Student: The target is a carbonic anhydrase from Eubacteriales, with this sequence: MKKFAVTFTLLIMVTFAGCSNNSTAVQSQTVETTVKTSDEALALLKAGNERFYENESRQVNINAERRETLTKGQDPYAVIVGCSDSRVTPTHLFNAGLGELFEIRTAGNVLDDTTLGSIEYGAEHLETPLIVVLGHENCGAVTATYDAVVKKQEVEGHIADIVKRITPSITETNASSVEDAIYQNIKDVEEQIKEDAVIKELIEEGKVKVIGAYYNLNGKVTFLD

The starting minibinder is: NRSFSQEFLRRLFDRPEDALELAREALANGIQFTETEKEIIAVVLRENSDDENVEEVIEEINQ

Predicted complex (target, then binder):
Amino acid sequence: MKKFAVTFTLLIMVTFAGCSNNSTAVQSQTVETTVKTSDEALALLKAGNERFYENESRQVNINAERRETLTKGQDPYAVIVGCSDSRVTPTHLFNAGLGELFEIRTAGNVLDDTTLGSIEYGAEHLETPLIVVLGHENCGAVTATYDAVVKKQEVEGHIADIVKRITPSITETNASSVEDAIYQNIKDVEEQIKEDAVIKELIEEGKVKVIGAYYNLNGKVTFLD
Amino acid sequence: NRSFSQEFLRRLFDRPEDALELAREALANGIQFTETEKEIIAVVLRENSDDENVEEVIEEINQ
């Protein structure tokens, strides 16, 4: 009898502790964002960048409470395909908090199978309604590629893979300046994403939109279309 | 109620040229907005209306 009572109590405590569902209580306490469409997401990006550009950035949600909420998962409203450039940090320039943006950053916004997989994860698995290809003023990777093409120089190491991926944006369009090449690279990356089989299906279903954007180093983002 | 504000946002993006009229209708009907929704509405109003009263309507929505 005493062994049965102790075993029953221990089993109940373990099973009820294991069945305790804090996710229900957290769901009832969370303030959901209403961001369900690419138009809504774009409006938020514009608002955040306007605050950043005007030096009116708000304190963003990065505190312990936000971090605790995010232990249940993430629900970003935009995928940002950006540059690795240290001056171009999407959360700063869009004045966004933790869990709001899903970021993929490479030198010159270049894509490969891994970055495409990350974009697919954001769009399909996380159901993020907007993908932004964010290029920028004086992009070092595009500048290096432009100079390599103009001077007919070979580039060594894995930087050559970056140069190879950007080169068509210069050669196939006869880009007349680094700035022209930057805008063309944004378009070419955008097209590569739109032609991805997973992303293409989501676009056709009206679930995601892909747009280009240009960050001026003065702080202003211009959305291209 | 989120269904009313969500329907308002759908209408706002469907007819952005009428954004100021729609916002005034929402205020008259007492529709409640989240802070996120207020930001979205402000962007659409500023982009789609030349009316000098846009900022006054935005201020009223933020109350």
């Amino acid at each position: 009898m005493k062994k049965f009572a102790v075993t029953f109590t221990l089993l109940i405590m373990v099973t009820f502790a294991g069945c305790s569902n804090n996710s229900t209580a957290v769901q009832s306490q969370t303030v959901e964002t209403t961001v369900k469409t690419s138009d809504e997401a774009l409006a938020l990006l514009k608002a955040g960048n306007e605050r950043f550009y005007e030096n009116e950035s708000r304190q963003v949600n990065i505190n312990a409470e936000r971090r605790e909420t995010l232990t249940k998962g993430q629900d970003p409203y935009a995928v940002i395909v950006g540059c690795s450039d240290s001056r171009v940090t999407p959360t700063h320039l869009f004045n966004a908090g933790l869990g709001e943006l899903f970021e993929i950053r490479t030198a010159g916004n270049v894509l490969d199978d891994t970055t495409l997989g990350s974009i697919e994860y954001g769009a399909e698995h996380l159901e993020t309604p907007l993908i932004v290809v964010l290029g920028h003023e004086n992009c070092g990777a595009v500048t290096a590629t432009y100079d390599a093409v103009v001077k007919k120089q070979e580039v060594e190491g894995h930087i050559a893979d970056i140069v190879k991926r950007i080169t068509p944006s210069i050669t196939e369009t006869n880009a007349s300046s680094v700035e022209d090449a930057i805008y063309q690279n944004i378009k070419d990356v955008e097209e590569q994403i739109k032609e991805d089989a997973v992303i293409k299906e989501l676009i056709e279903e009206g679930k995601v939109k892909v747009i280009g954007a240009y960050y001026n180093l003065n702080g202003k983002v211009t959305f291209l279309d | 109620n989120r269904s009313f504000s969500q329907e308002f946002l759908r209408r706002l993006f469907d007819r952005p040229e009428d954004a100021l009229e729609l916002a005034r209708e929402a205020l008259a009907n007492g529709i409640q907005f989240t802070e996120t929704e207020k930001e979205i509405i402000a962007v659409v109003l500023r982009e789609n209306s030349d009316d000098e009263n846009v900022e006054e309507v935005i201020e009223e929505i933020n109350q």

Tutor: All structures and binding outcomes here are computed predictions, not measurements.

Student: In the first trial, is E39D a stronger or weaker binder than the starting design?

Tutor: Stronger, by prediction, so it becomes the incumbent. On binder helix 3, Glu39 lies against target Leu44 and forms salt bridges with target Arg51 and Arg58. Asp39 loses the leucine contact but keeps both bridges as the pose shifts. The shorter acid may fit the arginines better.

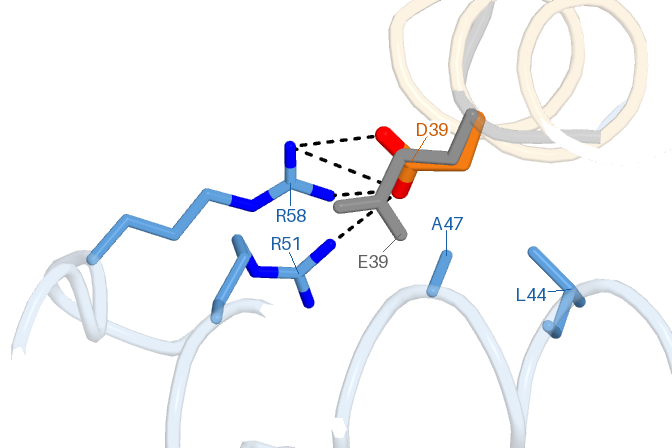
E39D near target Leu44, Ala47, Arg51 and Arg58, with the old binder overlaid on the new pose, the old side chain gray, the new orange and target residues blue. The close-ups each come from a single predicted structure, whose polar contacts are dashed; the discussion ignores those that don't recur across predictions.

Student: Would F13N be preferred over the incumbent?

Tutor: No, the incumbent is predicted to bind better. Phe13, on binder helix 1, rests against target Asp39 and Glu40. Asn13 trades that for a hydrogen bond to Glu40, while binder Thr36 gains contact with target Thr33. Apparently these cannot make up for the ring.

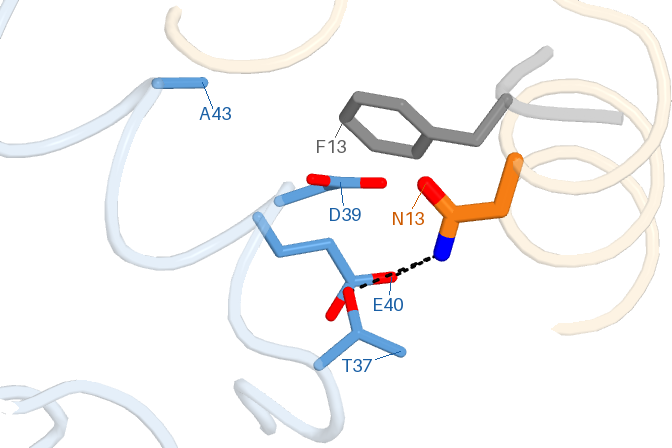
F13N beside target Thr37, Asp39, Glu40 and Ala43.

Student: Is binding preserved, improved or reduced following E37Q?

Tutor: Preserved in the model, and the incumbent stays. Neither its Glu37, on helix 3, nor the new glutamine touches the target steadily, which may be why the charge matters little.

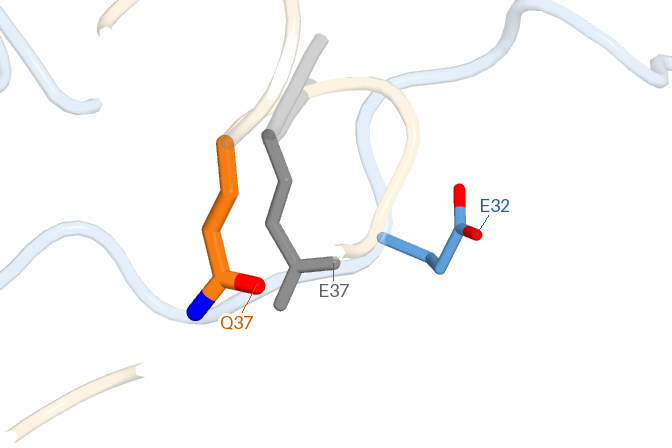
E37Q with target Glu32.

Student: Does V43Q leave binding unchanged?

Tutor: Yes, predicted binding is about level, so the binder retains Val43. Both side chains reach from helix 3 to target Ala43, Lys46 and Ala47, suggesting that glutamine's methylene groups can stand in for valine.

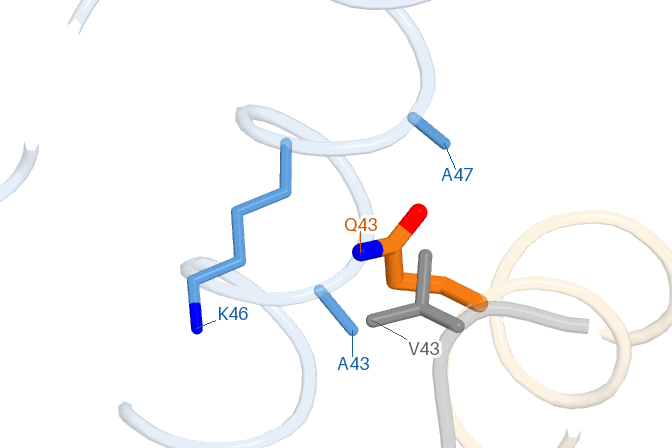
V43Q beside target Ala43, Lys46 and Ala47.

Student: Give me a call on T36I+I40V: keep, cut or indifferent?

Tutor: Cut; computed binding worsens sharply. On binder helix 3, position 36 moves from target Leu44 to Thr30, while position 40 keeps target Ala43 and Leu44 but loses Glu40. Either the extra bulk at 36 or the smaller side chain at 40 could unsettle the helix; this trial cannot separate them.

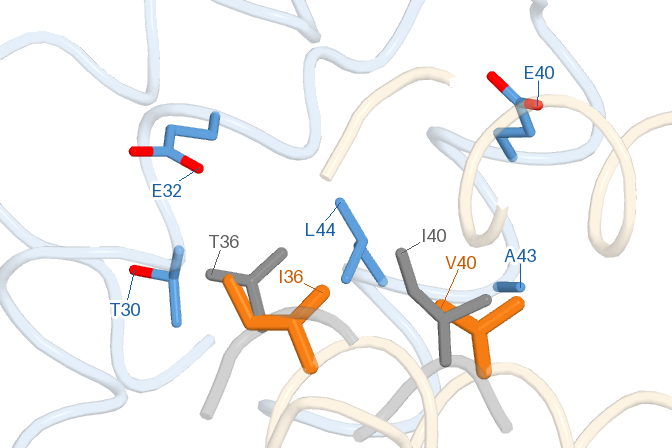
T36I+I40V with target Thr30, Glu32, Glu40, Ala43 and Leu44.

Student: Does F13E reduce how well the binder holds on?

Tutor: Yes, the predicted hold is reduced. Binder Glu13 hydrogen-bonds to target Thr37 and touches Glu40, and binder Thr36 picks up target Thr33. But a negative charge now replaces the neutral ring beside target Asp39 and Glu40, which probably repel it.

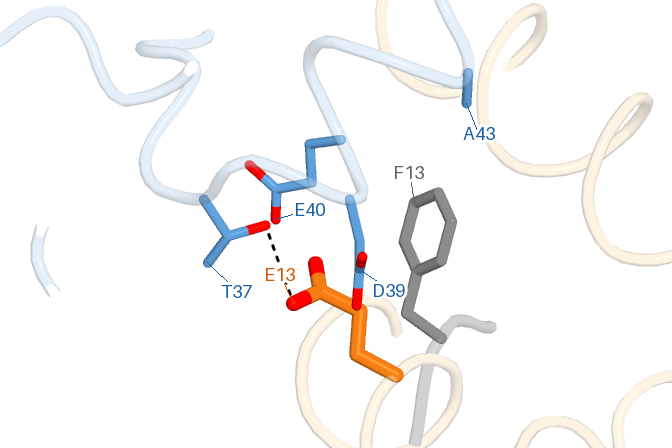
F13E beside target Thr37, Asp39, Glu40 and Ala43.

Student: Is Q6M+F13I stronger or weaker than the incumbent?

Tutor: Weaker, as modelled. On binder helix 1, Gln6 only grazes target Thr34 and Lys36, and Met6 likewise brushes target Gln29 and Thr33. Ile13 keeps the ring's partners, target Asp39 and Glu40. Elsewhere, binder Thr36 gains target Thr34, while binder Ile40 loses target Leu44. That rearrangement may be costly, but neither replacement can be singled out.

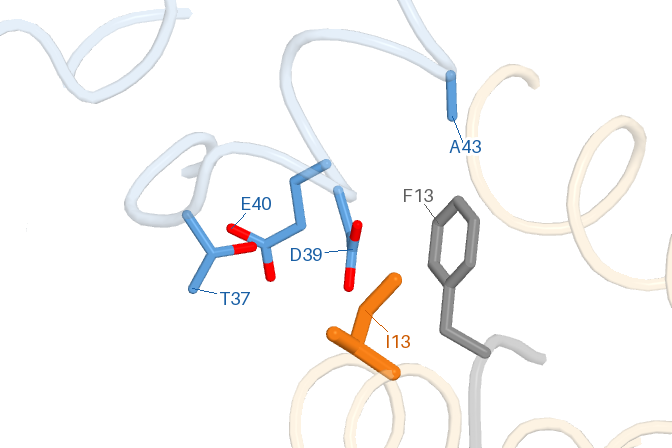
F13I beside target Thr37, Asp39, Glu40 and Ala43.

Student: Would Q6H+F13A be preferred for engaging the target?

Tutor: No, the incumbent is expected to bind far better. The variant cannot be placed reliably, so its contacts are unknown. Alanine removes the ring that meets target Asp39 and Glu40, a plausible cost, though histidine may contribute.

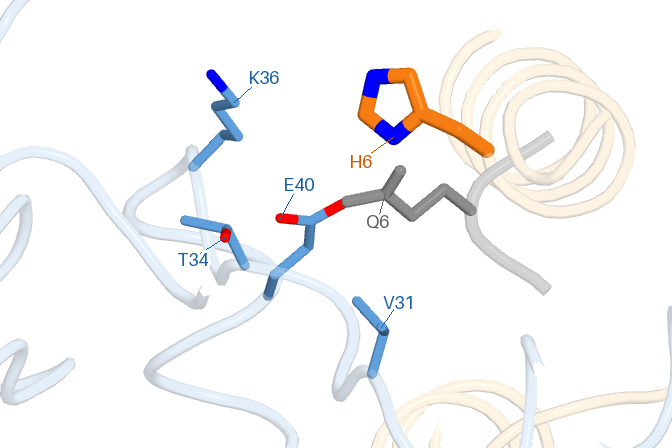
Q6H with target Val31, Thr34, Lys36 and Glu40.

Student: Following E47K, is binding preserved, improved or reduced?

Tutor: Greatly reduced, by prediction. Glu47, on binder helix 3, lies against target Lys46 and forms a salt bridge with it. No dependable pose emerges for the variant, but reversing the charge presumably turns attraction into repulsion.

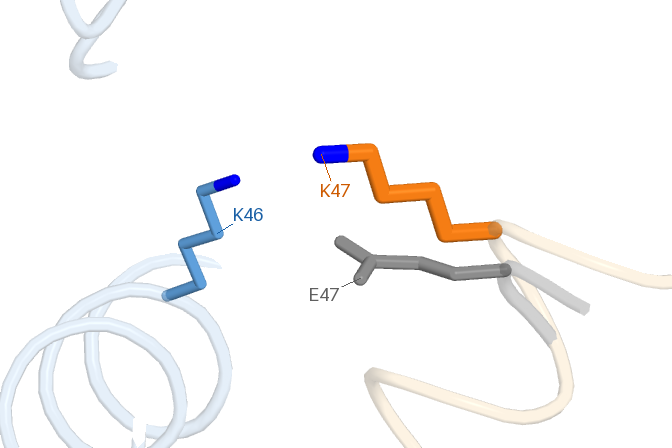
E47K with target Lys46.

Student: Does F13Y leave binding unchanged?

Tutor: No, computed binding goes down. Binder Tyr13 still meets target Asp39 and adds a hydrogen bond to its backbone, but loses phenylalanine's contact with target Glu40. Accommodating the hydroxyl may displace the ring.

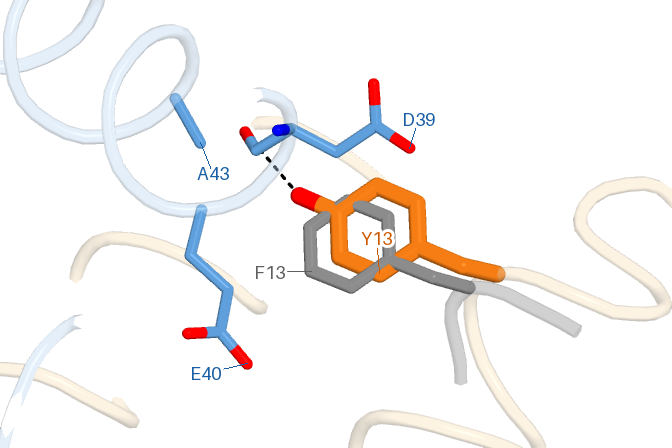
F13Y beside target Asp39, Glu40 and Ala43.

Student: What is the call on D39L: keep, cut or indifferent?

Tutor: Cut; predicted binding is much worse. Binder Leu39 touches target Leu44 but cannot form aspartate's salt bridges with target Arg51 and Arg58. A hydrophobic contact seems a poor exchange for that charge pairing.

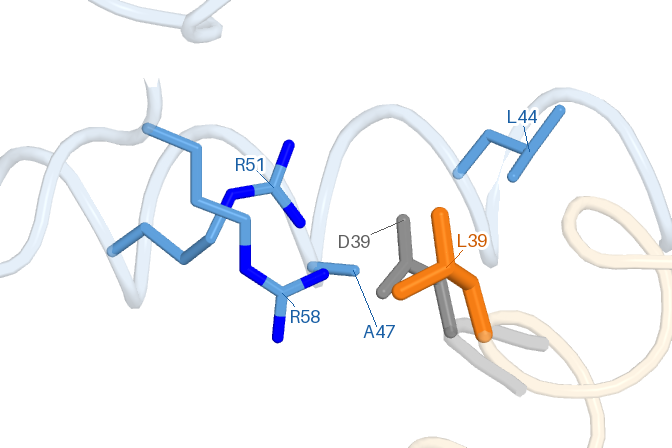
D39L near target Leu44, Ala47, Arg51 and Arg58.

Student: Does E47Q loosen the binder's hold?

Tutor: Yes, the modelled hold is looser. Binder Gln47 loses the salt bridge to target Lys46 and only skims that residue. Since glutamine is about the size of glutamate, the missing charge is the likely cause.

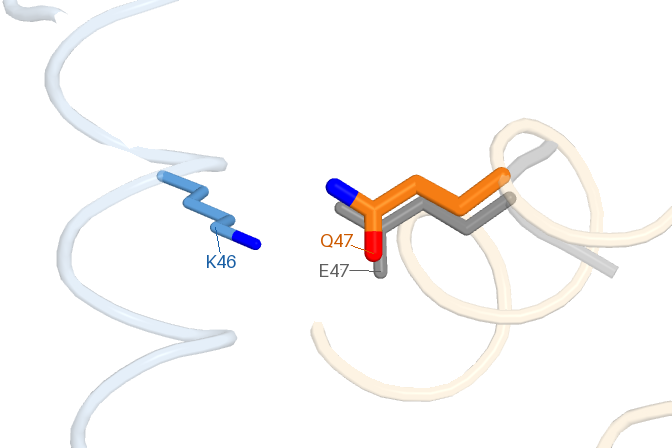
E47Q with target Lys46.

Student: Is Q6R a stronger or weaker binder than the incumbent?

Tutor: Stronger in the predictions, and it joins E39D in the incumbent. Where binder Gln6 scarcely reaches target Thr34 and Lys36, Arg6 hydrogen-bonds to the Thr34 backbone, lies along Lys36 and forms a salt bridge with target Glu40. Its length and positively charged tip probably make this possible.

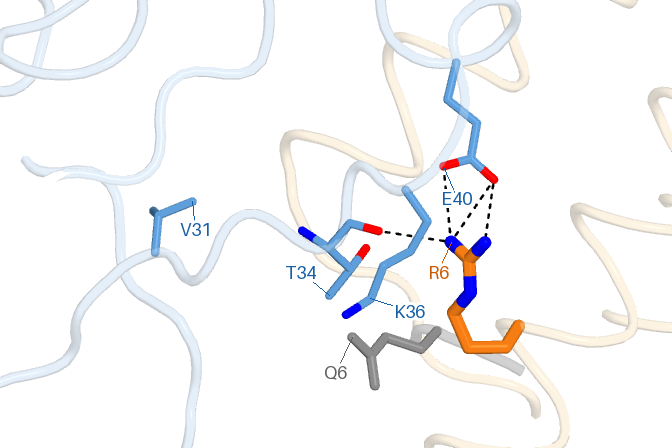
Q6R with target Val31, Thr34, Lys36 and Glu40.

Student: Would R6L be preferred over this incumbent?

Tutor: No, the incumbent has better predicted binding. Binder Leu6 gives up arginine's contacts and finds no lasting partner. Shorter and nonpolar, its side chain can supply neither the hydrogen bond nor the salt bridge.

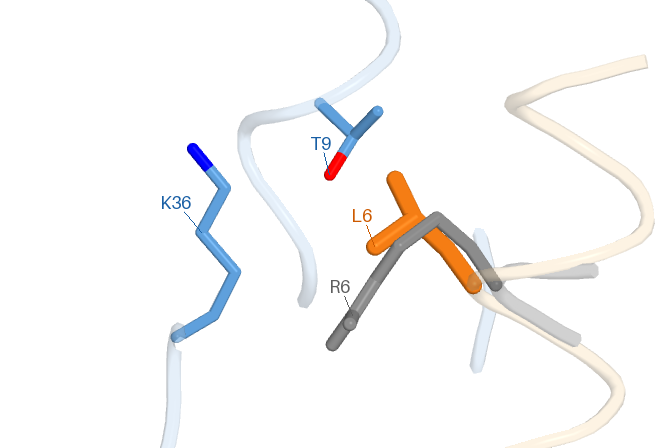
R6L with target Thr9 and Lys36, the old binder overlaid on the new pose.

Student: Is binding preserved, improved or reduced following D39E?

Tutor: Reduced, as computed. Binder Asp39 now touches target Ala47 and bridges to Arg51 and Arg58. Restoring glutamate adds contact with target Leu44 but loses the Arg58 bridge, again suggesting that the shorter acid fits better.

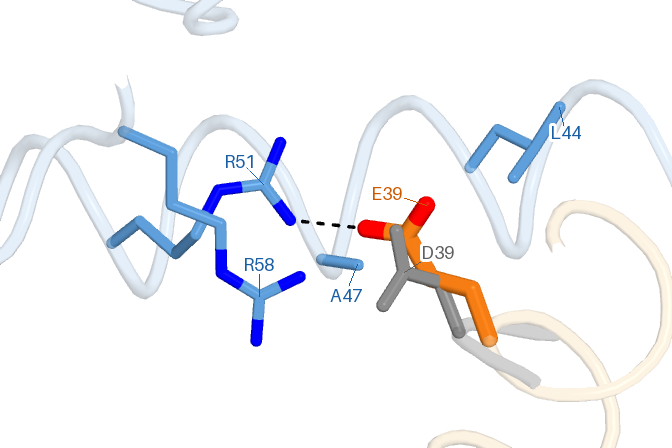
D39E near target Leu44, Ala47, Arg51 and Arg58.

Student: Does D39S leave binding unchanged?

Tutor: No, predicted binding falls. Binder Ser39 hydrogen-bonds to target Arg51, but the salt bridges and the contact with target Ala47 disappear. A neutral hydroxyl appears unable to replace the carboxylate.

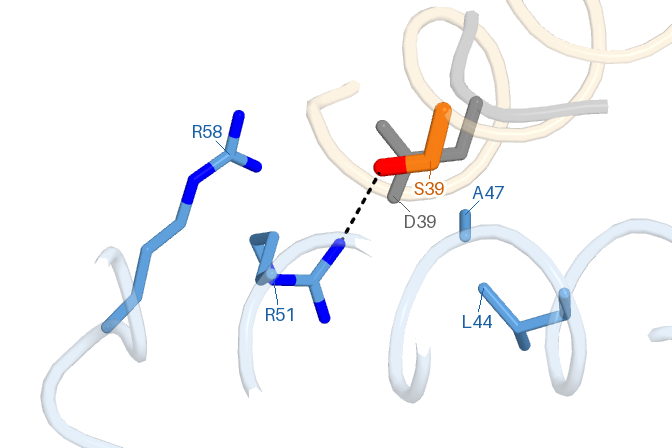
D39S near target Leu44, Ala47, Arg51 and Arg58.

Student: With Arg6 in the binder, is D39L a keep, a cut or indifferent?

Tutor: A cut; modelled binding drops steeply. The variant's pose is too uncertain to read, but leucine has no charge to offer target Arg51 and Arg58, and binder Arg6 apparently cannot compensate.

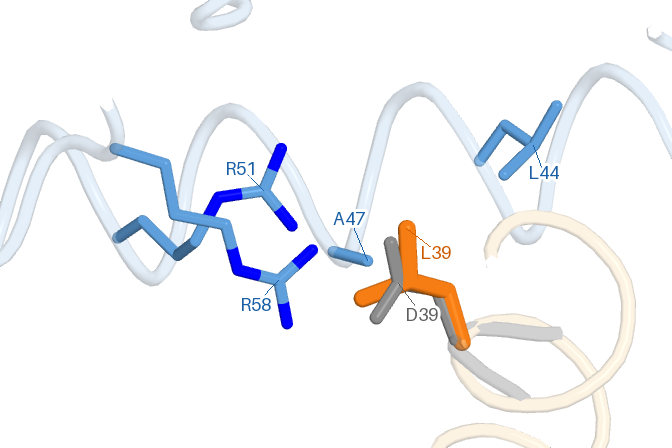
D39L overlaid on the earlier design's pose, near target Leu44, Ala47, Arg51 and Arg58.

Student: Does A28E+E35L reduce the hold on the target?

Tutor: No, the predicted hold becomes firmer, and both replacements are carried forward. Position 28, on binder helix 2, has no consistent target contact before or after. On helix 3, Glu35 has none either, whereas Leu35 rests against target Arg58. That packing may help, though neither replacement is tried alone.

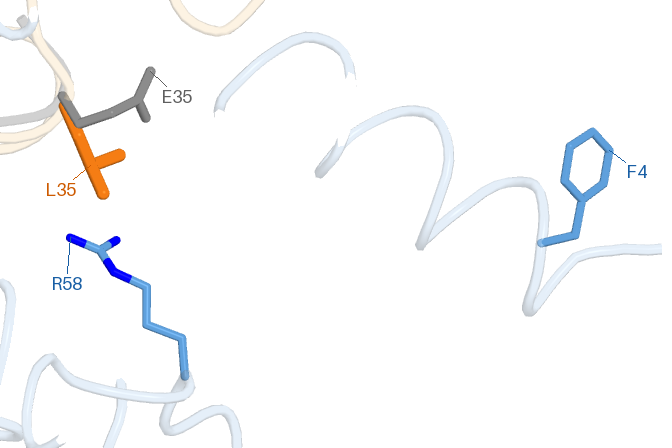
E35L with target Phe4 and Arg58.

Student: Which design is best overall?

Tutor: The one carrying Q6R+A28E+E35L+E39D, predicted to bind far better than the start: NRSFSREFLRRLFDRPEDALELAREALENGIQFTLTEKDIIAVVLRENSDDENVEEVIEEINQ

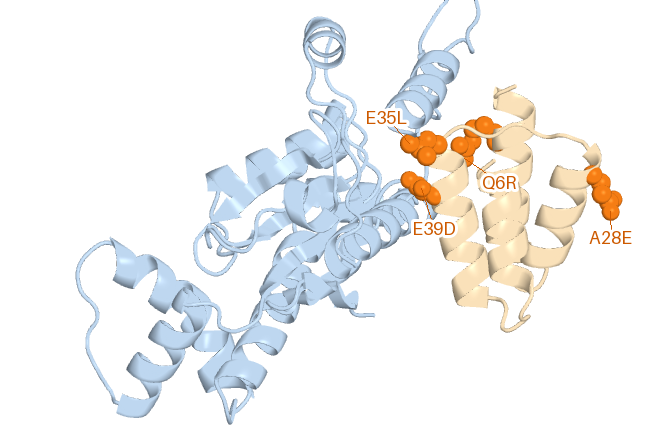
The final complex, with the target pale blue, the binder pale orange and side chains that differ from the start as orange spheres.

Student: What does this target want from a binder?

Tutor: The predictions favor well-placed opposite charges: binder Arg6 for target Glu40, binder Asp39 for target Arg51 and Arg58, and binder Glu47 for target Lys46. They also favor phenylalanine at binder position 13, against target Asp39 and Glu40. Binder Thr36 and Ile40 cover target Leu44 and are best retained, on the evidence of one paired trial. Binder Leu35 adds packing, though its support comes jointly with Glu28. Positions 37 and 43 tolerate glutamine.

The predictions argue against neutralizing the salt bridges, lengthening the acid at binder position 39, putting an acid at 13 or a base at 47, and trading phenylalanine's packing for a hydrogen bond.